Designing a minibinder against a winged helix-turn-helix regulator

A phenylalanine on one target helix, touched by both helices of the starting binder, is the landmark of this site. The target is a winged helix-turn-helix transcriptional regulator from a Candidatus Lokiarchaeota archaeon, and the design is a 76-residue minibinder. All structures and binding effects here are computed, so they are plausible guesses rather than measurements.

Target sequence: MNTIEEFDAEIETIEKDIFKFLMSYSLFIGQKATFITIKIYFITRKSLTQEKLKELTGFSRGTISQEIQKLISMDLIEKTGVSNTGEITYTMKNPVIAFIHSFRDLTSDISKFANKINAVKEDIEMEKEEIENLHGFDRVYQLVNTLANSIPFSLELIKMIEKELAKYQEE

Starting binder: DELEKFEKLLKVIFKKMGKLLKKHLKNVDENPDDDETPEQVEAQKAFIKLSYAALYSYLKGFYALFAIADAYEKKQ

The two are predicted to dock like this:
């Protein structure tokens, strides 16, 4: 079960297309690209070495080592083998649980964004009389208000999804 | 087996997401702030729809990822 295997080219293409889509969403909310890429490869491949990750991602050995250490510290992957040449194989314990943890990180990141938007809105409102006649004020204020009024829906969705995903671990 | 468990959970989530979307779109239409223009109401609704679509697509993407992993493990 710890053997590193090649995917057929057609499957590898599908995998990369899905990664591209998921990366676009993750980068939009500010998640680190190198971390997400390596985690998603563990979800699809389950068992990987640093050399295979270098082949798949093109990232430096230092970057790969740092992200692997992060995944280990989160208890998402573990060492499962060492070759005669000292090459370490890492295996993801449960890909669905790794996704659930990623979703909790997403929830935290969106909550932080909501707090920043509300803080910006408060700052603008405190200075409104001084700055409301400046060029661009109306456009920026409308954007900030639209975000501030709309983010509560996003948070309600995310909290509901997180609550439902928690049931996976209880069963 | 794990894929089926996750799929069943996603079906519940998508149903609840749809209910929340309808509720919030109705509320925006029925309870606009006094100083909101029709253009601002439509922008808010567009952002709500975008948030729904983004999360729906994100969940579908991960389901597809798990389906690939499940198919590979079944070949082992």
């Amino acid at each position: 079960m710890n053997t590193i295997e090649e995917f057929d080219a057609e499957i590898e293409t599908i995998e990369k297309d899905i990664f591209k889509f998921l990366m676009s969403y993750s980068l939009f909310i500010g998640q680190k690209a190198t971390f997400i890429t390596i985690k998603i490869y563990f979800i699809t491949r389950k068992s990987l070495t640093q050399e295979k990750l270098k082949e798949l991602t093109g990232f430096s050995r230092g970057t790969i080592s740092q992200e692997i250490q992060k995944l280990i510290s989160m208890d998402l992957i573990e060492k499962t083998g060492v070759s005669n040449t000292g090459e370490i194989t890492y295996t993801m314990k449960n890909p669905v649980i790794a996704f659930i943890h990623s979703f909790r990180d997403l929830t935290s990141d969106i909550s932080k964004f909501a707090n920043k938007i509300n803080a910006v809105k408060e700052d603008i409102e405190m200075e409104k009389e001084e700055i409301e006649n400046l060029h661009g004020f109306d456009r920026v204020y409308q954007l900030v208000n639209t975000l501030a009024n709309s983010i509560p829906f996003s948070l309600e969705l995310i909290k509901m999804i997180e609550k439902e995903l928690a049931k996976y671990q209880e069963e | 087996d794990e894929l089926e468990k996750f799929e069943k959970l996603l079906k519940v989530i998508f149903k609840k997401m749809g209910k929340l979307l309808k509720k919030h779109l109705k509320n925006v239409d029925e309870n606009p702030d006094d100083d909101e223009t029709p253009e601002q109401v439509e922008a808010q609704k567009a952002f709500i729809k975008l948030s729904y679509a983004a999360l729906y697509s994100y969940l579908k993407g991960f389901y597809a990822l798990f389906a690939i992993a499940d198919a590979y493990e079944k070949k082992q």

Mutations are always in the binder. Each variant is compared with the reference, the best design so far.

Problem: How does the starting design respond to K16H and S51L?

Solution: The variant is expected to be a weaker binder and is dropped. Histidine still rests against target M160 and E164 but lacks lysine's salt bridge to E164. Leucine stays beside target F153 but cannot make serine's hydrogen bond to S154. Either mutation could be responsible.

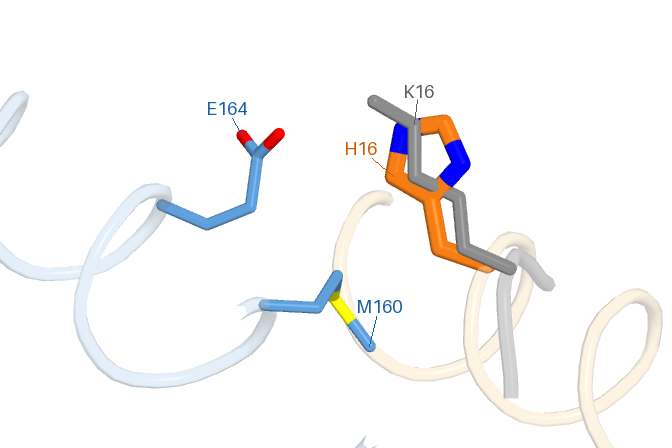
K16H beside target M160 and E164, with the old side chain gray, the new one orange and target residues blue. In every panel, a dashed line is a polar contact in that particular model; the discussion ignores those that don't recur across predictions.

Problem: What do Y58Q and E73L do?

Solution: Predicted binding is about the same, so the reference stays. Tyrosine lies among target L22, Y25, F99, F103 and L106, whereas glutamine meets only L27. E73L removes a salt bridge to target K46. The contacts do not explain why these losses cost so little.

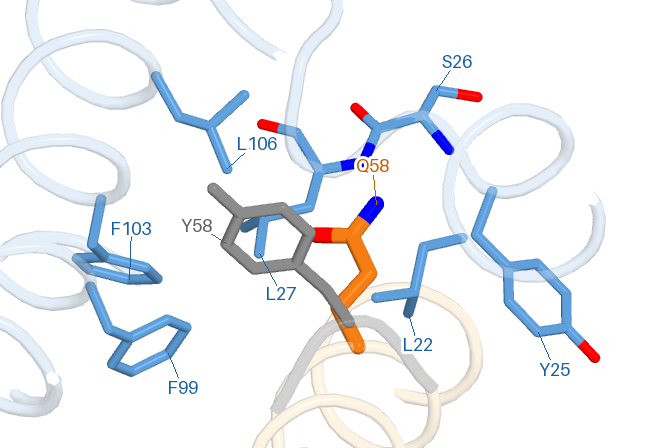
Y58Q with target L22, Y25, L27, F99, F103 and L106.

Problem: What is the effect of K16A with Q76K?

Solution: An equally strong binder is expected, and neither mutation is kept. Alanine retains target M160 but loses E164, while the binder's last residue gives up a faint contact with target E5. The salt bridge from binder K16 seems dispensable, perhaps because the nearby positive charge of target K167 offsets it.

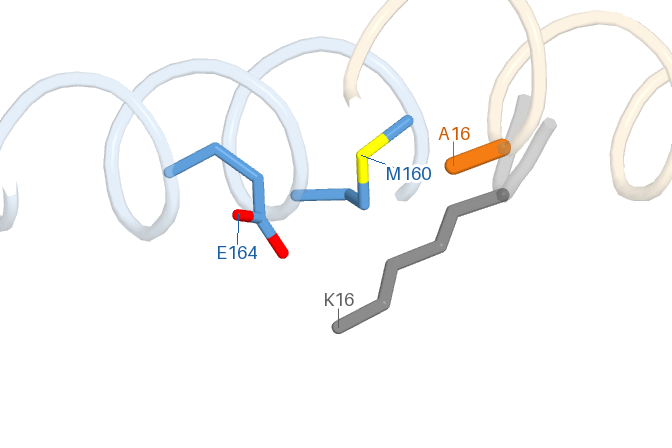
K16A beside target M160 and E164.

Problem: How do S51F, S57G and Y72R, all in the second helix, fare?

Solution: This variant is expected to be a stronger binder and becomes the reference. Phenylalanine trades serine's hydrogen bond for packing against target S154, L157 and I158, a largely nonpolar patch that plausibly suits a ring. Glycine only grazes target F21, where serine rested. Arginine leaves target E5 and F7 for a salt bridge with E15 and a hydrogen bond to the T44 backbone, despite the positive R45 nearby. No single mutation can be credited.

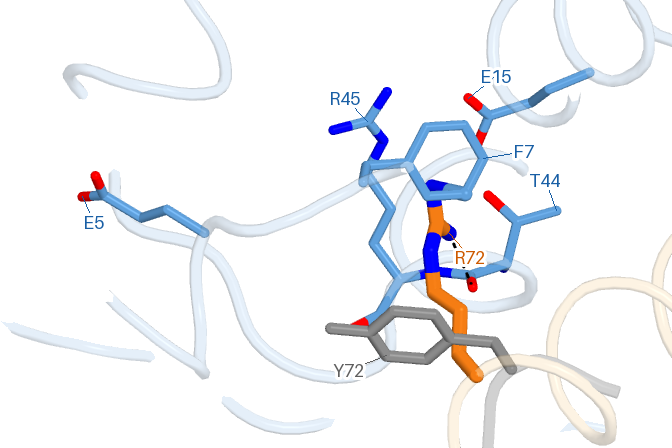
Y72R with target E5, F7, E15, T44 and R45.

Problem: What follows from H24Y and A43E?

Solution: Expected binding hardly moves, and the reference stands. Tyrosine keeps histidine's contact with target F153 and hydrogen bond to E156, and also reaches P152. Glutamate leans on target T146, which alanine only brushed, and hydrogen bonds to Q142. Added contacts need not bring a predicted gain.

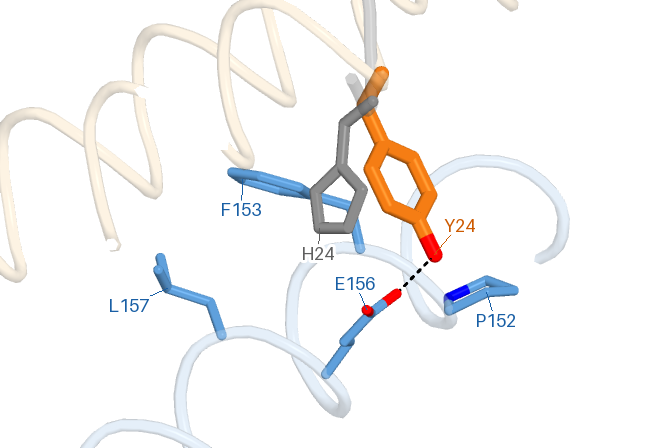
H24Y with target P152, F153, E156 and L157.

Problem: What if H24Y comes with L65I and K75A?

Solution: A binder of similar strength is again expected, so nothing is carried forward. Tyrosine behaves as before. Isoleucine keeps leucine's target neighbors I18, L22, I40 and T44 and adds I43. Alanine settles against target F7, which lysine only skimmed.

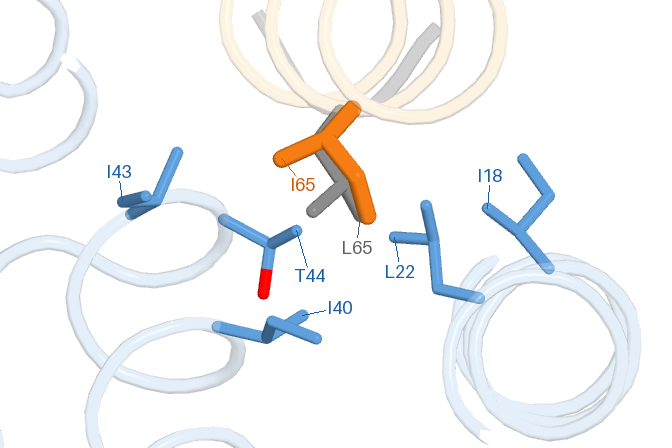
L65I among target I18, L22, I40, I43 and T44.

Problem: How do K5M, M17E and V28I in the first helix affect the design?

Solution: A much weaker binder is expected, and the variant is discarded. M17E puts a charge against nonpolar target L157, M160 and I161, where shedding water is probably costly. It may not act alone, since K5M loses a hydrogen bond to the backbone of target Y168 and V28I loses touch with target F153.

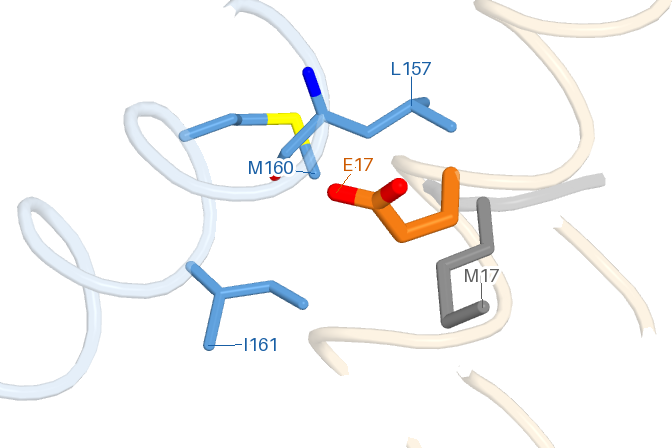
M17E beside target L157, M160 and I161.

Problem: What comes of D33P, F62W and K75A?

Solution: The variant is expected to bind about as well as the reference, which stays. Proline, in a binder loop, touches target N149 without aspartate's hydrogen bond. Tryptophan keeps phenylalanine's contacts with target I43 and F99 but loses L22. Alanine makes no lasting contact.

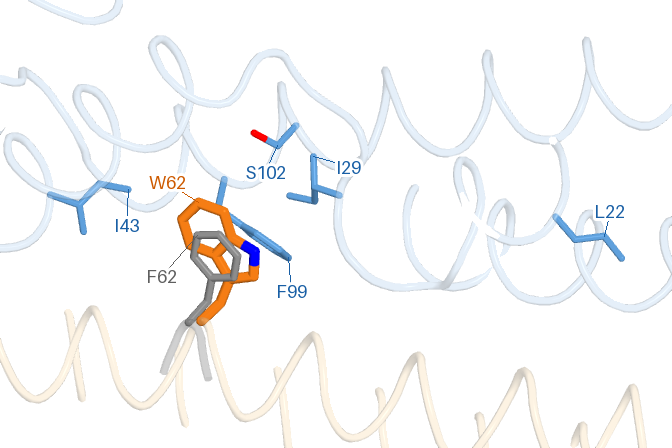
F62W with target L22, I29, I43, F99 and S102.

Problem: What happens when H24Y, F62W and L65I are combined?

Solution: The result is expected to be a stronger binder, and all three mutations enter the reference. Tyrosine again adds target P152. Tryptophan now reaches target I40 and S102 as well as I43 and F99, while isoleucine, a helical turn away, exchanges target T44 for I43. Each mutation has appeared in a neutral variant, so the benefit seems to depend on the combination, perhaps on how binder W62 and I65 fit together.

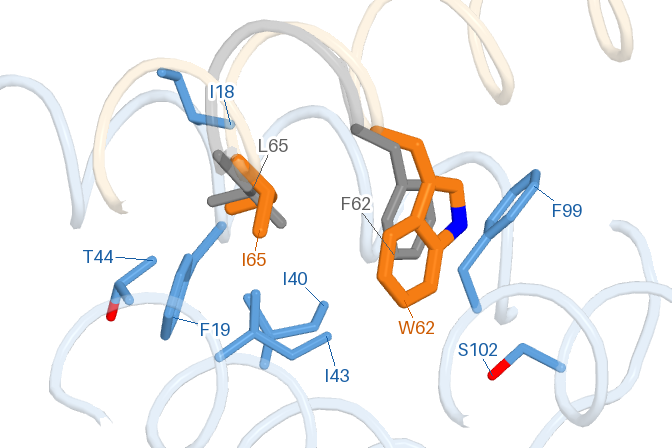
L65I and F62W with target I18, F19, I40, I43, T44, F99 and S102.

Problem: How does a variant with Y52F, A69F and Q76E compare?

Solution: It is expected to be a weaker binder and is set aside. Y52F preserves contact with target F153. A69F keeps target T44 but loses I43, suggesting that the ring fits poorly where alanine sat. Q76E brings a negative charge near target E5, which may add repulsion.

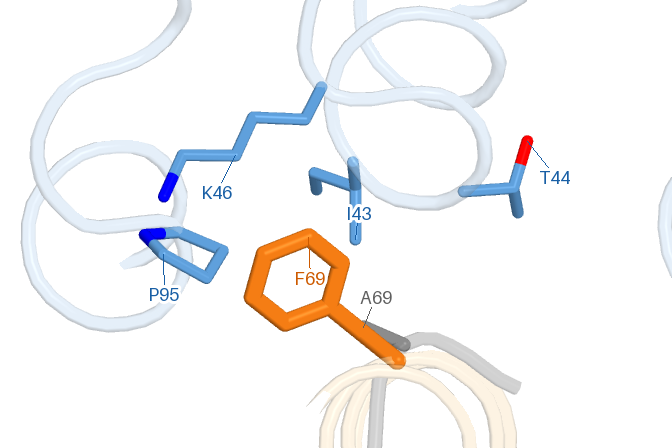
A69F with target I43, T44, K46 and P95.

Problem: What do E2R, F66L and R72P bring?

Solution: A weaker binder is expected, so the reference holds. Arginine at binder position 2 meets target N94, and leucine keeps phenylalanine's target partners I43, P95, V96 and F99. Proline loses arginine's packing with target F7 and R45 and its hydrogen bond to the T44 backbone. It may also disturb the helix, though its share is not isolated.

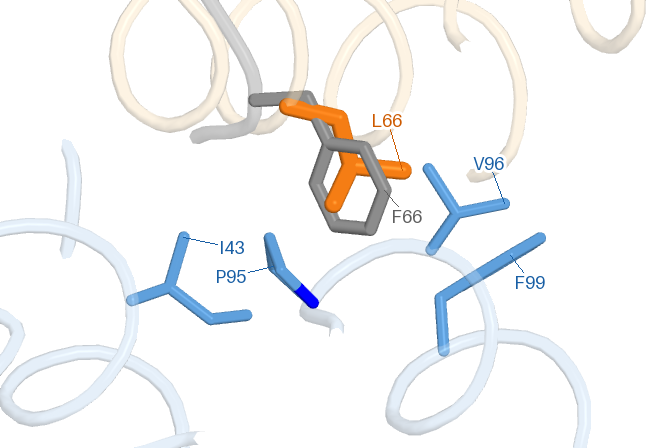
F66L among target I43, P95, V96 and F99.

Problem: What is the outcome of F6M with L9P?

Solution: This pair is expected to make a weaker binder and is not kept. Methionine retains target F99 and adds V96. Proline holds only target Y168, whereas leucine also reached E164 and L165. Lacking a backbone amide hydrogen, proline may unsettle the first helix too.

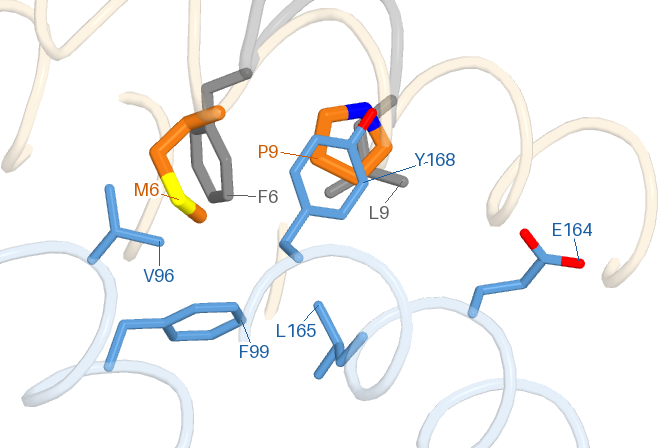
F6M and L9P with target V96, F99, E164, L165 and Y168.

Problem: How do Q44L and A54F change the design?

Solution: The variant is expected to be a stronger binder and takes over as the reference. Leucine stays against target N149 and S150, without glutamine's hydrogen bond to the N149 backbone. Alanine touched only target Y25, but phenylalanine extends to I29 and L106, and its backbone hydrogen bonds to Y25. Fuller coverage of this nonpolar patch is a plausible cause, although neither mutation is tested alone.

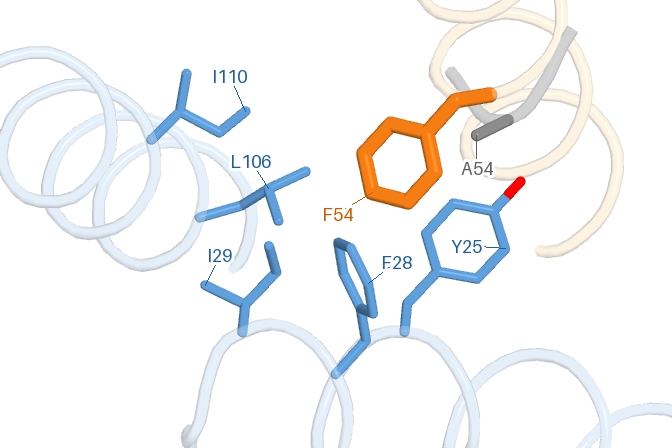
A54F with target Y25, F28, I29, L106 and I110.

Problem: What results from K5L, K16A and Q40L?

Solution: The design is expected to be a far weaker binder, leaving the reference in place. K5L keeps target Y168 and adds V96, K16A loses the salt bridge to target E164, and Q40L shifts from target Q142 to F153. K16A was tolerated earlier, which points toward the leucines or the combination, but the contacts do not explain so large a drop.

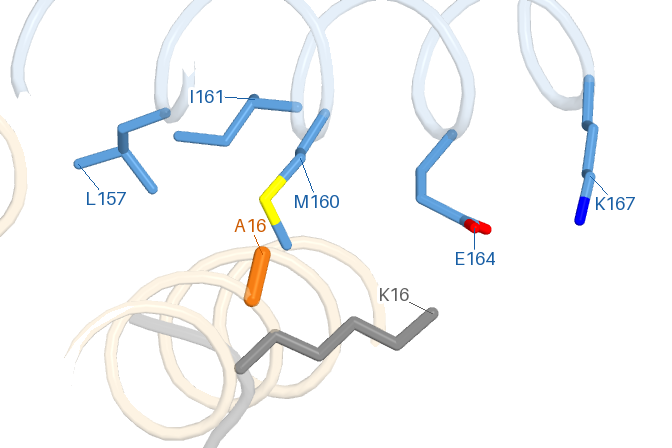
K16A with target L157, M160, I161, E164 and K167.

Problem: Where do I48H, I68T and R72M lead?

Solution: A much weaker binder is expected, and the mutations are dropped. Histidine stays on target F153 and gains a hydrogen bond to the S150 backbone. Threonine merely brushes target I18, where isoleucine lay against F7, E15, I18 and T44. Methionine touches target F7 and I11 but lacks arginine's hydrogen bond to T44. That loss and the more polar residues at binder positions 48 and 68 may all contribute.

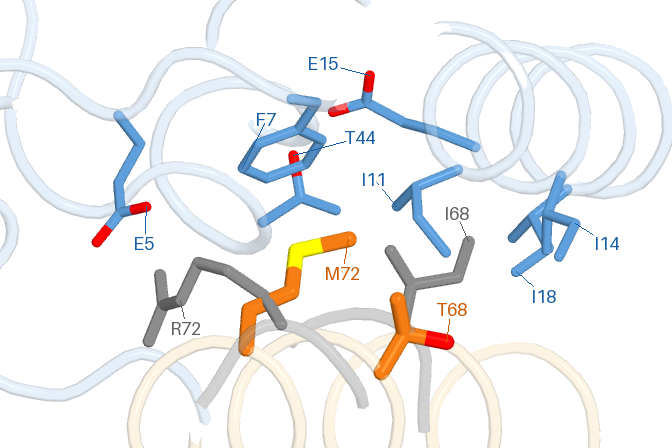
R72M and I68T with target E5, F7, I11, E15, I18 and T44.

The best design overall carries H24Y, Q44L, S51F, A54F, S57G, F62W, L65I and Y72R. It is expected to be a much stronger binder than the start, and its interface is modelled with confidence.

Final binder: DELEKFEKLLKVIFKKMGKLLKKYLKNVDENPDDDETPEQVEALKAFIKLFYAFLYGYLKGWYAIFAIADAREKKQ

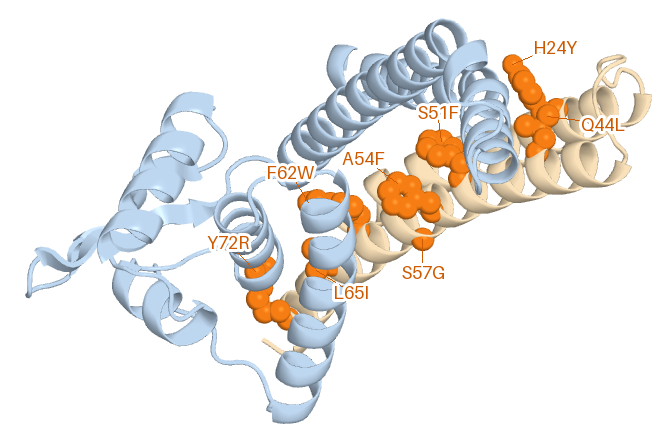
The final complex, with the target pale blue, the binder pale orange and side chains that differ from the start as orange spheres.

For this target, the predictions favor a long nonpolar face, rich in aromatic rings, on the binder's second helix. Binder F51 covers target F153, L157 and I158, binder F54 covers target Y25, I29 and L106, and binder W62 and I65 share the patch around target I40 and I43. Binder I48 and I68 extend this face, and R72 adds a hydrogen bond to the target backbone. On the first helix, binder M17 meets target L157 and I161, while binder Y24 lies against target F153. Every gain comes from grouped mutations, so these residues are favored as combinations.

The predictions disfavor variants with a charge at binder position 17, polar residues at 48 and 68, a bulky ring at 69, leucines at 5 and 40, or proline within either helix, though none of these is tested alone. Overall, they favor intact helices and well-fitted nonpolar side chains, with the salt bridges from binder positions 16 and 73 appearing less important.